# An antibody Fv against a cyanobacterial BON domain protein

## The covered surface

The binder, an antibody Fv, covered a set of strands and neighboring loops on a BON domain-containing protein from Cyanobacteriota, along with part of a helix near the N-terminus. This surface mixed nonpolar patches with polar and charged side chains.

Target sequence: MGWLQRLFGMEKPQNAEVNPTPQSIAQTPSTNAAPTATQSIPPERLGLSGEYDQSGLAKRVALAFDEDPQLDDVNTLWVAQTGSTVVLKGKVPSQEILNKMISVARSVNGTTDVDTNQATIG

Starting design: VH: QVQLQESGPGLVKPSETLSLTCTVSGSPIRYYFWHWVRQPPGKGLEGLGVINPGGDAEYNSALMSRVTISKDNSKSQVSLKMSSLTAADTAVYYCARESGTIYFDVWGQGTTVTVSS VL: DIQMTQSPSSLSASLGDRVTISCSASQGISNFLNWYQQKPDGTVKLLIYYASYLQSGVPSRFSGSGSGTDYTLTISSLQPEDIATYYCQQPYEIFWTFGGGTKLEIK

This is the structural model for those sequences.
């Protein structure tokens, strides 16, 4: 069972990317309405297909773990996010694997920090 | 809409075991961390423990010998058992869901438990 | 465990007042700080997470600030429905802990 399915109960979308191009959002059809403000998606709210997603960073990190052969079978750890900080929680098989997870999570666009205070080796 | 409902006895005798159930509707429980939190009369909130999505629990160190948290994913239920009750265990007991954004995003209504002879 | 200290323990203020509530952690918690509101009927909801992020559906008169060990919840203009007890909480390390609470009353 992959990270996306285990953490979020979702199958990988067809166009899922770790670092997708943002979609155009929050535009209303122009009829008699006042001009809408342009919006940008904060990097940490960017979903798997470039849409706005409140947990987009955590999902993209989970996808990055699914795509890494050393990490795709780790099943005792969970990924959360608060703001642009990625939080790794649970049990990790070794310090080597934890270091790899930190490195991969940091490489995902929108991550400003990786917190491991709720992660233990074991 | 996710809703949490605690249920169990309102009155329990000292030395007995408390059993509470949190029934979750509107969402499967498998993917979340679930907490039990209590509040003694006139006092603040105190965390009792947490169960992770894999079913392993961790407990407040002051209570860990007396508390067991378990869940049944197929019934959407999270349970608390607490043994060796005393009057100090009189409280409102809440279950709460831990969100992926590191806070309690849904709280139960709370259930009052009184420990009295 | 990280101890969370709130002040004041109770507070009485007039409608429209600016209200501030302080929370201090026994060690740095890197903005891992949540604020909850408990209404008199016992219902609890999140107001602020990660020190300063306003939860969806929470009125904009609520705000959070702080860093390191010291954090503040502010209500810019007190409303009648803000009668409640407010709790800070650290989700920084196992085990999560709450402050002692601040009971807010309207005088």

Residues are numbered sequentially along each chain, not by an antibody numbering scheme. All structures and binding effects here were computed, and experiments might show otherwise.

At the start, the heavy chain lay against target W78, and heavy E98 formed a salt bridge with target K89. Both chains met at target T82 and V87, and the light chain extended to target R45, N117 and Q118. Each variant carried two mutations and was compared with the best design so far.

## The central strands and their flanks

The first variant combined heavy I102L with light E93Q. Heavy I102, in CDR-H3, had packed against target A80, T82 and V87, while light E93, in CDR-L3, only grazed target N117 and Q118. Computed binding went down sharply, and neither mutation was kept. The variant could not be placed on the target with confidence. Leucine branches farther from the backbone than isoleucine and may have fitted the patch less well, although the lost light-chain charge could also have mattered.

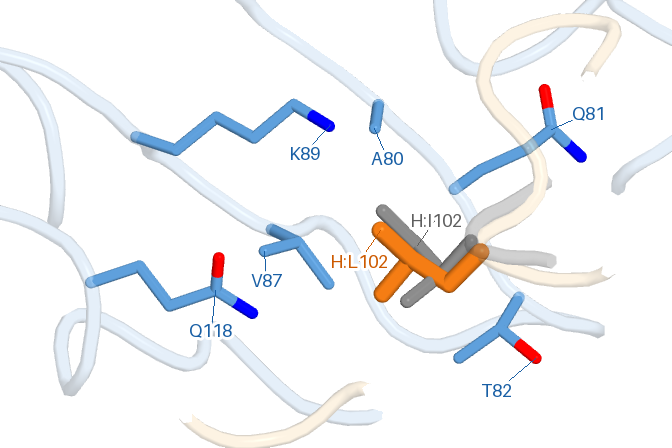
Heavy I102L near target A80, T82 and V87, with the old side chain in gray, the new one in orange and target residues in blue. Here and below, any dashes link polar atoms that lie close in one sampled model; some don't hold up in repeat predictions, and the text doesn't count them.

Heavy G54F was paired with light Y49W. The glycine, in CDR-H2, had made marginal contact with target W78, and the framework tyrosine had hydrogen-bonded to target R45. Predicted binding was much weaker. Heavy F54 reached target R6, N75 and W78, while light W49 lay against target T82 and G83 without the bond to R45. Light Y53 also lost contact with target G83. The added aromatic packing apparently did not make up for these losses.

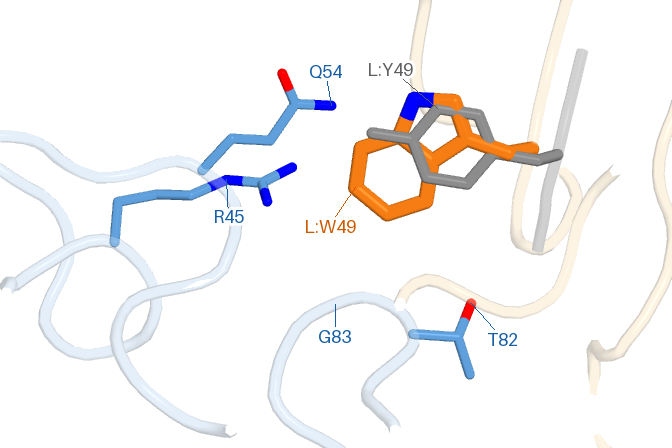
Light Y49W beside target R45, Q54, T82 and G83.

Returning to the starting design, heavy G54A and light Y49N placed smaller side chains at the same sites, next to target W78 and R45 respectively. The result was a large predicted loss, with no reliable binding pose. Asparagine can form hydrogen bonds, but it was probably too short to stand in for the tyrosine hydroxyl.

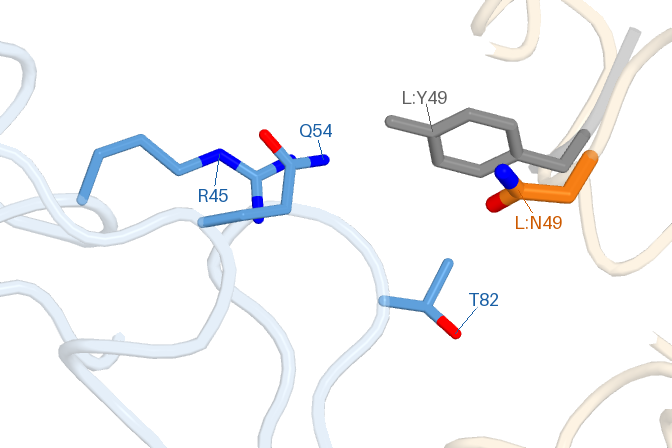
Light Y49N with target R45, Q54 and T82.

Heavy Y31W and light Y53F altered opposite flanks. Heavy Y31, in CDR-H1, had rested on target R6 and G9, and light Y53, in CDR-L2, on target G83. This pair was expected to reduce affinity greatly. Yet both replacements preserved those contacts, heavy W31 added target M1, and light Y92 gained a backbone hydrogen bond to target Q118. The contacts did not explain the outcome, and the starting design remained the best so far.

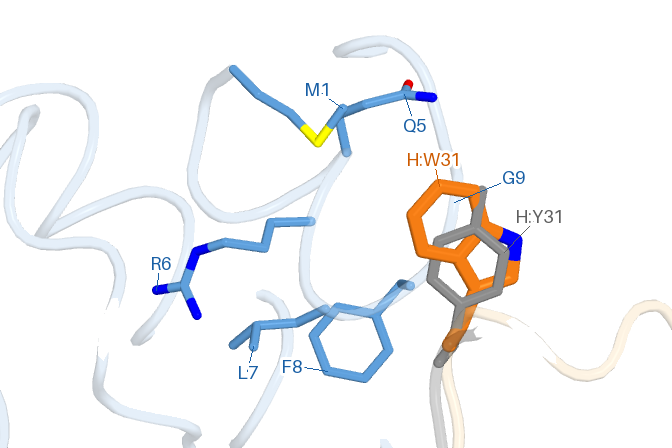
Heavy Y31W alongside target M1, R6 and G9.

## CDR-L3 and the heavy-chain loops

Light Y92N and I94H both fell in CDR-L3. Light Y92 had packed against target N117 and hydrogen-bonded to it, while light I94 leaned on target Q118. Computed binding fell steeply, and the position of the Fv became uncertain. Replacing a ring and a nonpolar branch with more polar groups may have loosened the packing around this target loop.

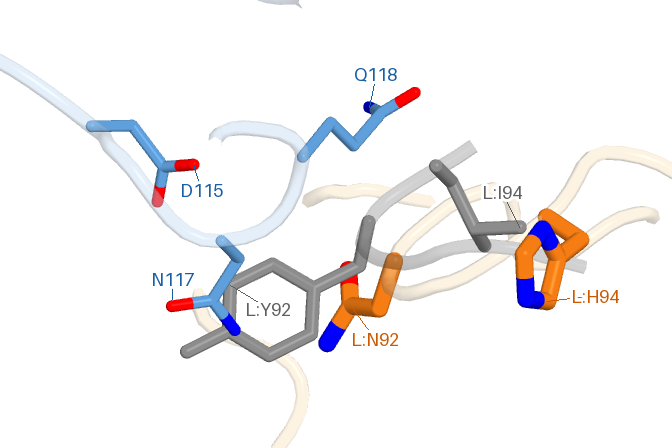
Light Y92N and I94H, overlaid on the earlier design's pose, near target D115, N117 and Q118.

Another variant joined heavy T101L to light Y92Q. The CDR-H3 threonine had only brushed target Q81 and T82, whereas the tyrosine was a direct partner of target N117. Predicted binding was far weaker, and no dependable complex emerged. Glutamine offered hydrogen bonding without a broad ring, and leucine brought a larger, nonpolar group next to polar target residues. Either could have been responsible.

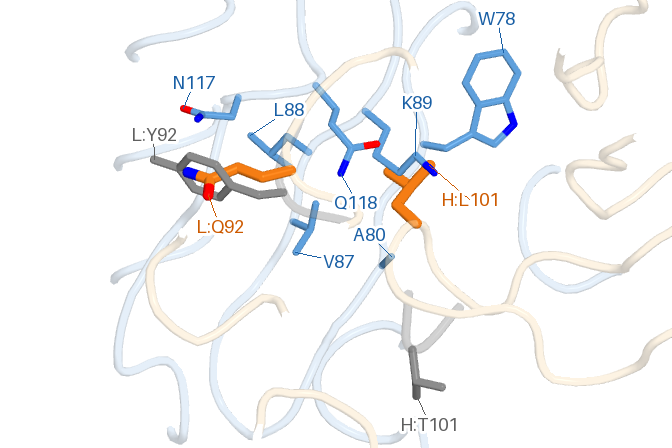
Heavy T101L and light Y92Q, overlaid on the earlier design's pose, with target W78, V87, K89, N117 and Q118.

Heavy Y31Q and I102S introduced polar side chains where tyrosine had met target R6 and G9 and isoleucine had covered target A80, T82 and V87. A large predicted loss followed, leaving the binding geometry unresolved. Serine would cover little of the alanine and valine surface, so weaker central packing was a plausible contributor.

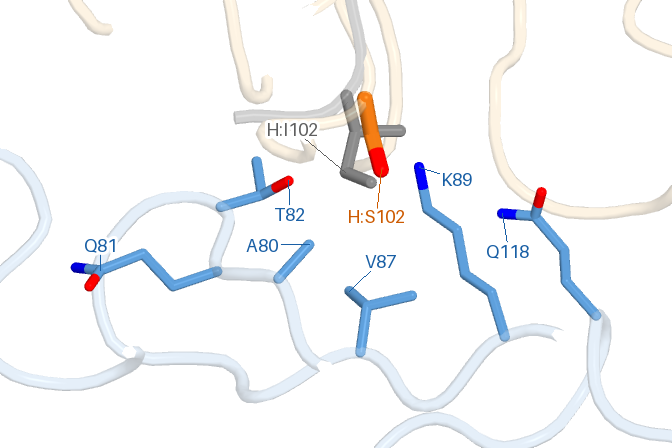
Heavy I102S facing target A80, T82 and V87.

Heavy F33I was tested with light Y49L. Heavy F33, in CDR-H1, had lain against target W78 and K89, and light Y49 had supplied the hydrogen bond to target R45. The combination was expected to reduce affinity substantially and gave no trustworthy pose. Isoleucine lacks a flat face to set against tryptophan or lysine, and a leucine side chain cannot hydrogen-bond, so both sites may have suffered.

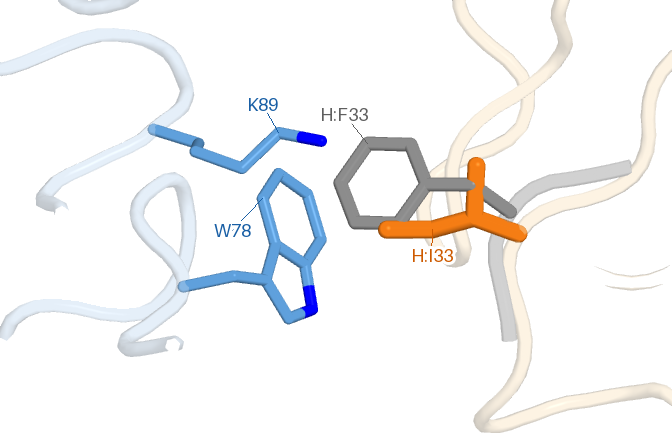
Heavy F33I, overlaid on the earlier design's pose, next to target W78 and K89.

Still on the starting design, heavy Y31N and light Y92A replaced the tyrosine on target R6 and G9 and the one on target N117. Computed binding dropped a long way, and the Fv had no well-defined placement. Both side chains were shorter, which may have reduced packing at two separate parts of the interface.

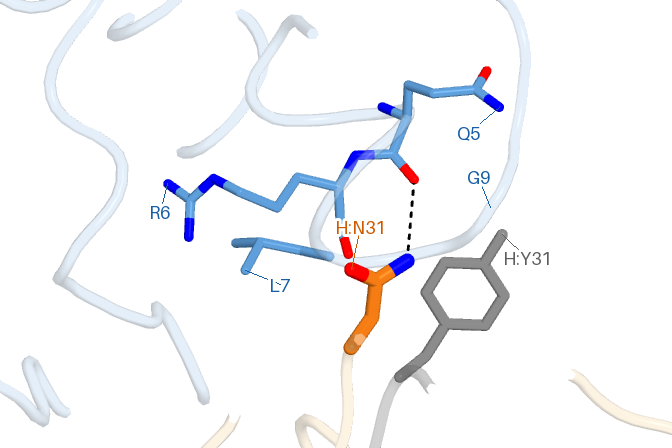
Heavy Y31N near target Q5, R6, L7 and G9.

Light P91N and E93G changed the residues on either side of light Y92. The proline backbone had hydrogen-bonded to target Q118, and the glutamate had sat at the fringe of target N117 and Q118. Predicted binding was considerably weaker, with the pose in doubt. Removing a proline and adding a glycine both free the backbone, so CDR-L3 may have held its binding shape less well.

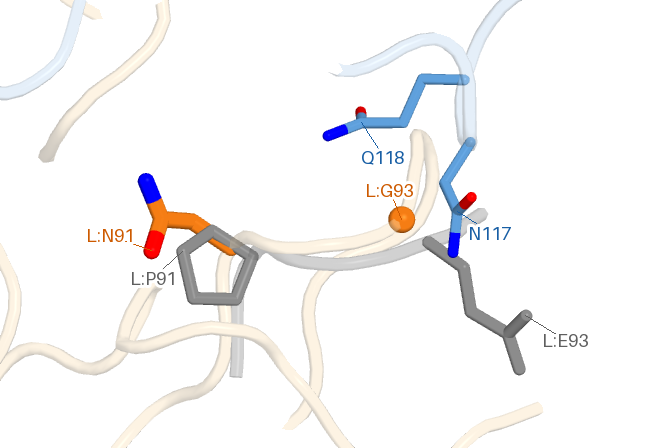
Light P91N and E93G, overlaid on the earlier design's pose, beside target N117 and Q118.

Heavy Y31T was combined with heavy T101K, changing the contact with target R6 and G9 and the slight one with target Q81 and T82. This brought a large predicted loss and no credible docking arrangement. Threonine may have been too short to reach the target helix, or the long, charged lysine may have been hard to accommodate.

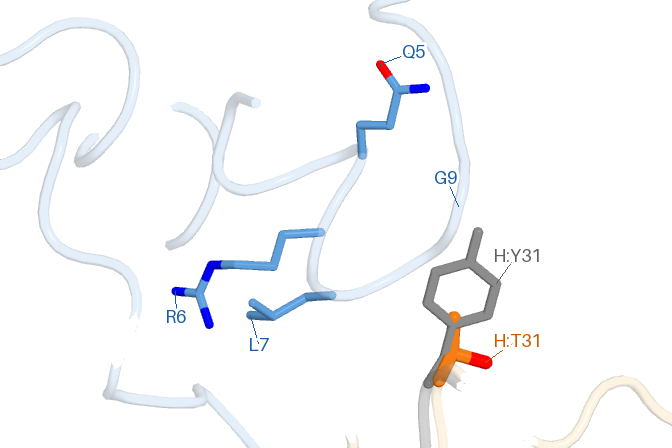
Heavy Y31T, overlaid on the earlier design's pose, with target Q5, R6, L7 and G9.

Light P91A and Y92T replaced the neighbors that had hydrogen-bonded to target Q118 and N117, respectively. Computed binding went down markedly, and the complex could not be modelled reliably. Alanine could in principle make the same backbone bond as proline, so the likelier causes were lost loop rigidity or the missing tyrosine ring.

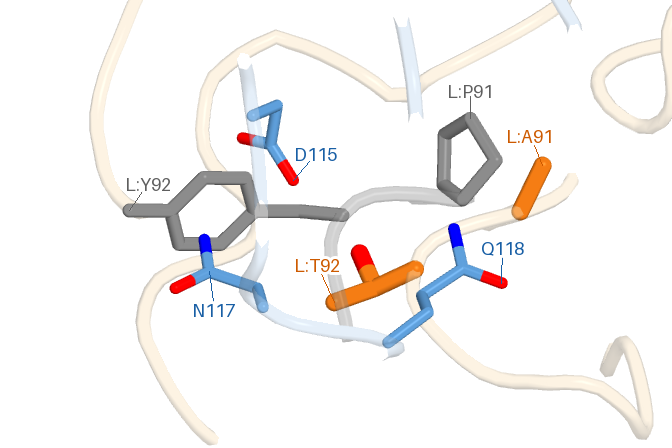
Light Y92T and P91A near target D115, N117 and Q118.

## The CDR2 loops and the N-terminal helix

Heavy P53W came with light E93D. The CDR-H2 proline had nestled against target W78, while the glutamate lay just within reach of target N117 and Q118. The pair was expected to reduce affinity severely, and no convincing pose was found. Tryptophan may have crowded the space beside target W78 or reshaped the loop, though an effect of the shorter acid could not be excluded.

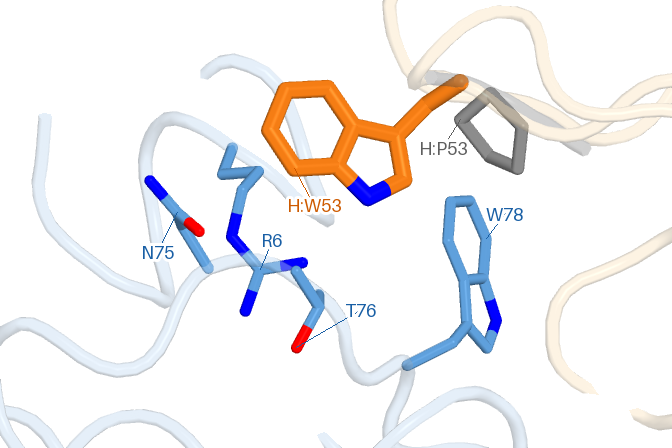
Heavy P53W with target R6, N75, T76 and W78.

Light Y50L and Y92M exchanged two tyrosines for nonaromatic hydrophobic residues. Light Y50, in CDR-L2, had contacted target T82 and hydrogen-bonded to target T85, while light Y92 engaged target N117. Predicted binding was much weaker and the orientation unclear, so the starting design again stood. Hydrophobic bulk alone may have been a poor match for these polar partners.

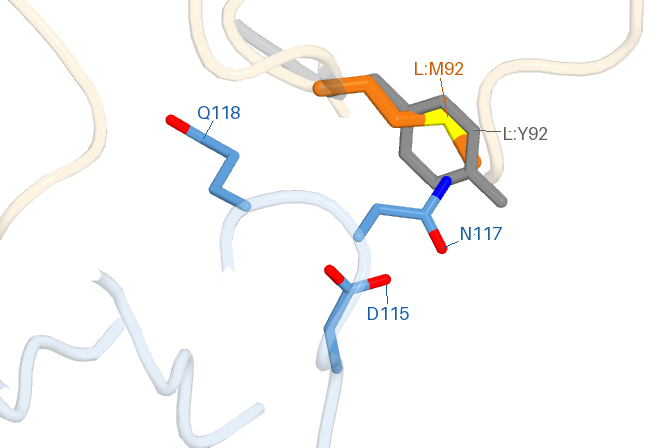
Light Y92M, overlaid on the earlier design's pose, beside target D115, N117 and Q118.

Heavy Y31M was paired with heavy G100S. The tyrosine had rested on target R6 and G9, and the CDR-H3 glycine had formed a backbone-to-backbone hydrogen bond with target Q81. Computed binding went up sharply, and both mutations were carried forward. Heavy M31 packed against target L7 instead, while heavy S100 kept the backbone bond and added a hydrogen bond to target S55. Heavy T101 settled against target Q54 and Q81, and light Y92 gained a backbone bond to target Q118. These changes came despite light Y53 leaving target G83 and light W96 losing its bond to target Q118. Flexible, nonpolar methionine may have suited the leucine, and serine may have steadied CDR-H3, but their contributions could not be separated.

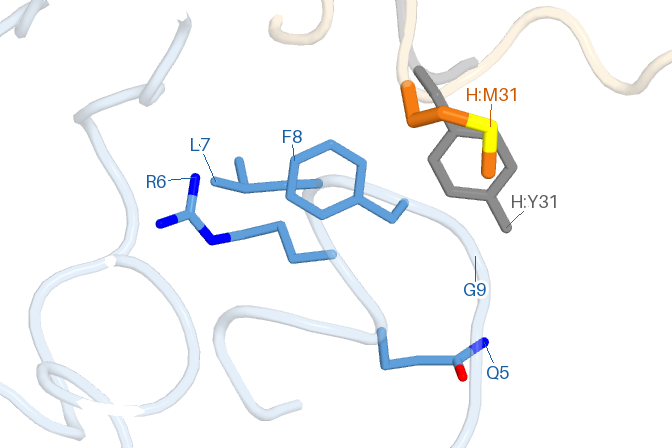
Heavy Y31M alongside target R6, L7, F8 and G9.

On this new background, heavy G54D and S100P replaced the glycine at the edge of target W78 and the serine bonded to target S55 and Q81. The result was a predicted gain, and both were kept. Heavy D54 packed against target W78. Heavy P100 gave up the bond to target S55 but met target F8 and retained the backbone bond to target Q81, presumably through its carbonyl. Heavy T101 now touched target S55, and light Y50 added packing on target T85. Proline may have stiffened the loop while offering a nonpolar ring to the phenylalanine, although the aspartate could share the credit.

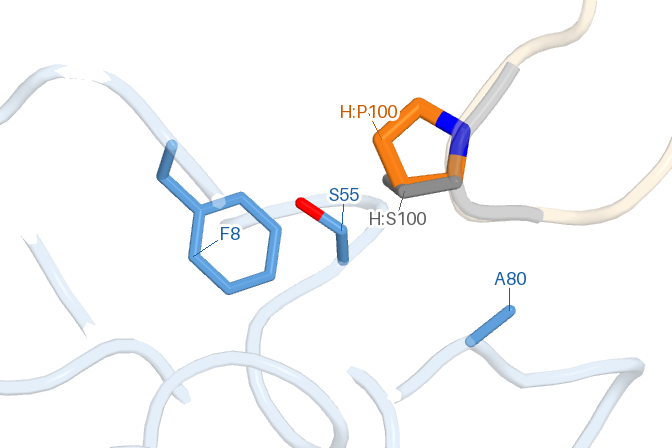
Heavy S100P with target F8, S55 and A80.

## The complete interface

The best design overall carried heavy Y31M, G54D and G100P with an unchanged light chain. Its predicted binding was far stronger than that of the starting design, and its interface was modelled with confidence.

Final design: VH: QVQLQESGPGLVKPSETLSLTCTVSGSPIRMYFWHWVRQPPGKGLEGLGVINPDGDAEYNSALMSRVTISKDNSKSQVSLKMSSLTAADTAVYYCARESPTIYFDVWGQGTTVTVSS VL: DIQMTQSPSSLSASLGDRVTISCSASQGISNFLNWYQQKPDGTVKLLIYYASYLQSGVPSRFSGSGSGTDYTLTISSLQPEDIATYYCQQPYEIFWTFGGGTKLEIK

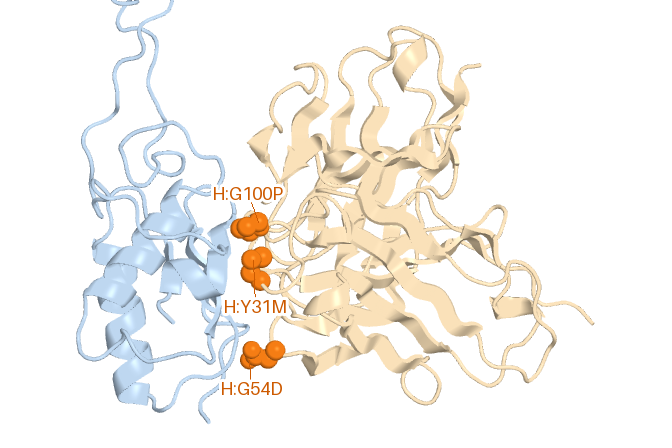
The final complex, with the target in pale blue, the binder in pale orange and side chains that differ from the start as orange spheres.

Because mutations came in pairs, preferences at single positions remained inferences. On the central strands, the predictions favored isoleucine at heavy 102 over target A80, T82 and V87, aromatic rings at heavy 33 and light 32, and an acid at heavy 98 opposite target K89. Target W78 was also covered by heavy N52, P53 and D54. Toward the helix, they favored nonpolar methionine at heavy 31 against target L7 and F8, and proline at heavy 100 with its backbone bond to target Q81.

In the light chain, the predictions favored tyrosines at 49, 50 and 92 for target R45, T85 and N117, with light P91 and I94 supporting the contact with target Q118. Changes to avoid included replacing those tyrosines, loosening CDR-L3, altering heavy I102, enlarging heavy T101, and placing bulky aromatics at heavy 53 or 54. Tryptophan and the polar residues tried at heavy 31 also appeared only in variants with weaker predicted binding.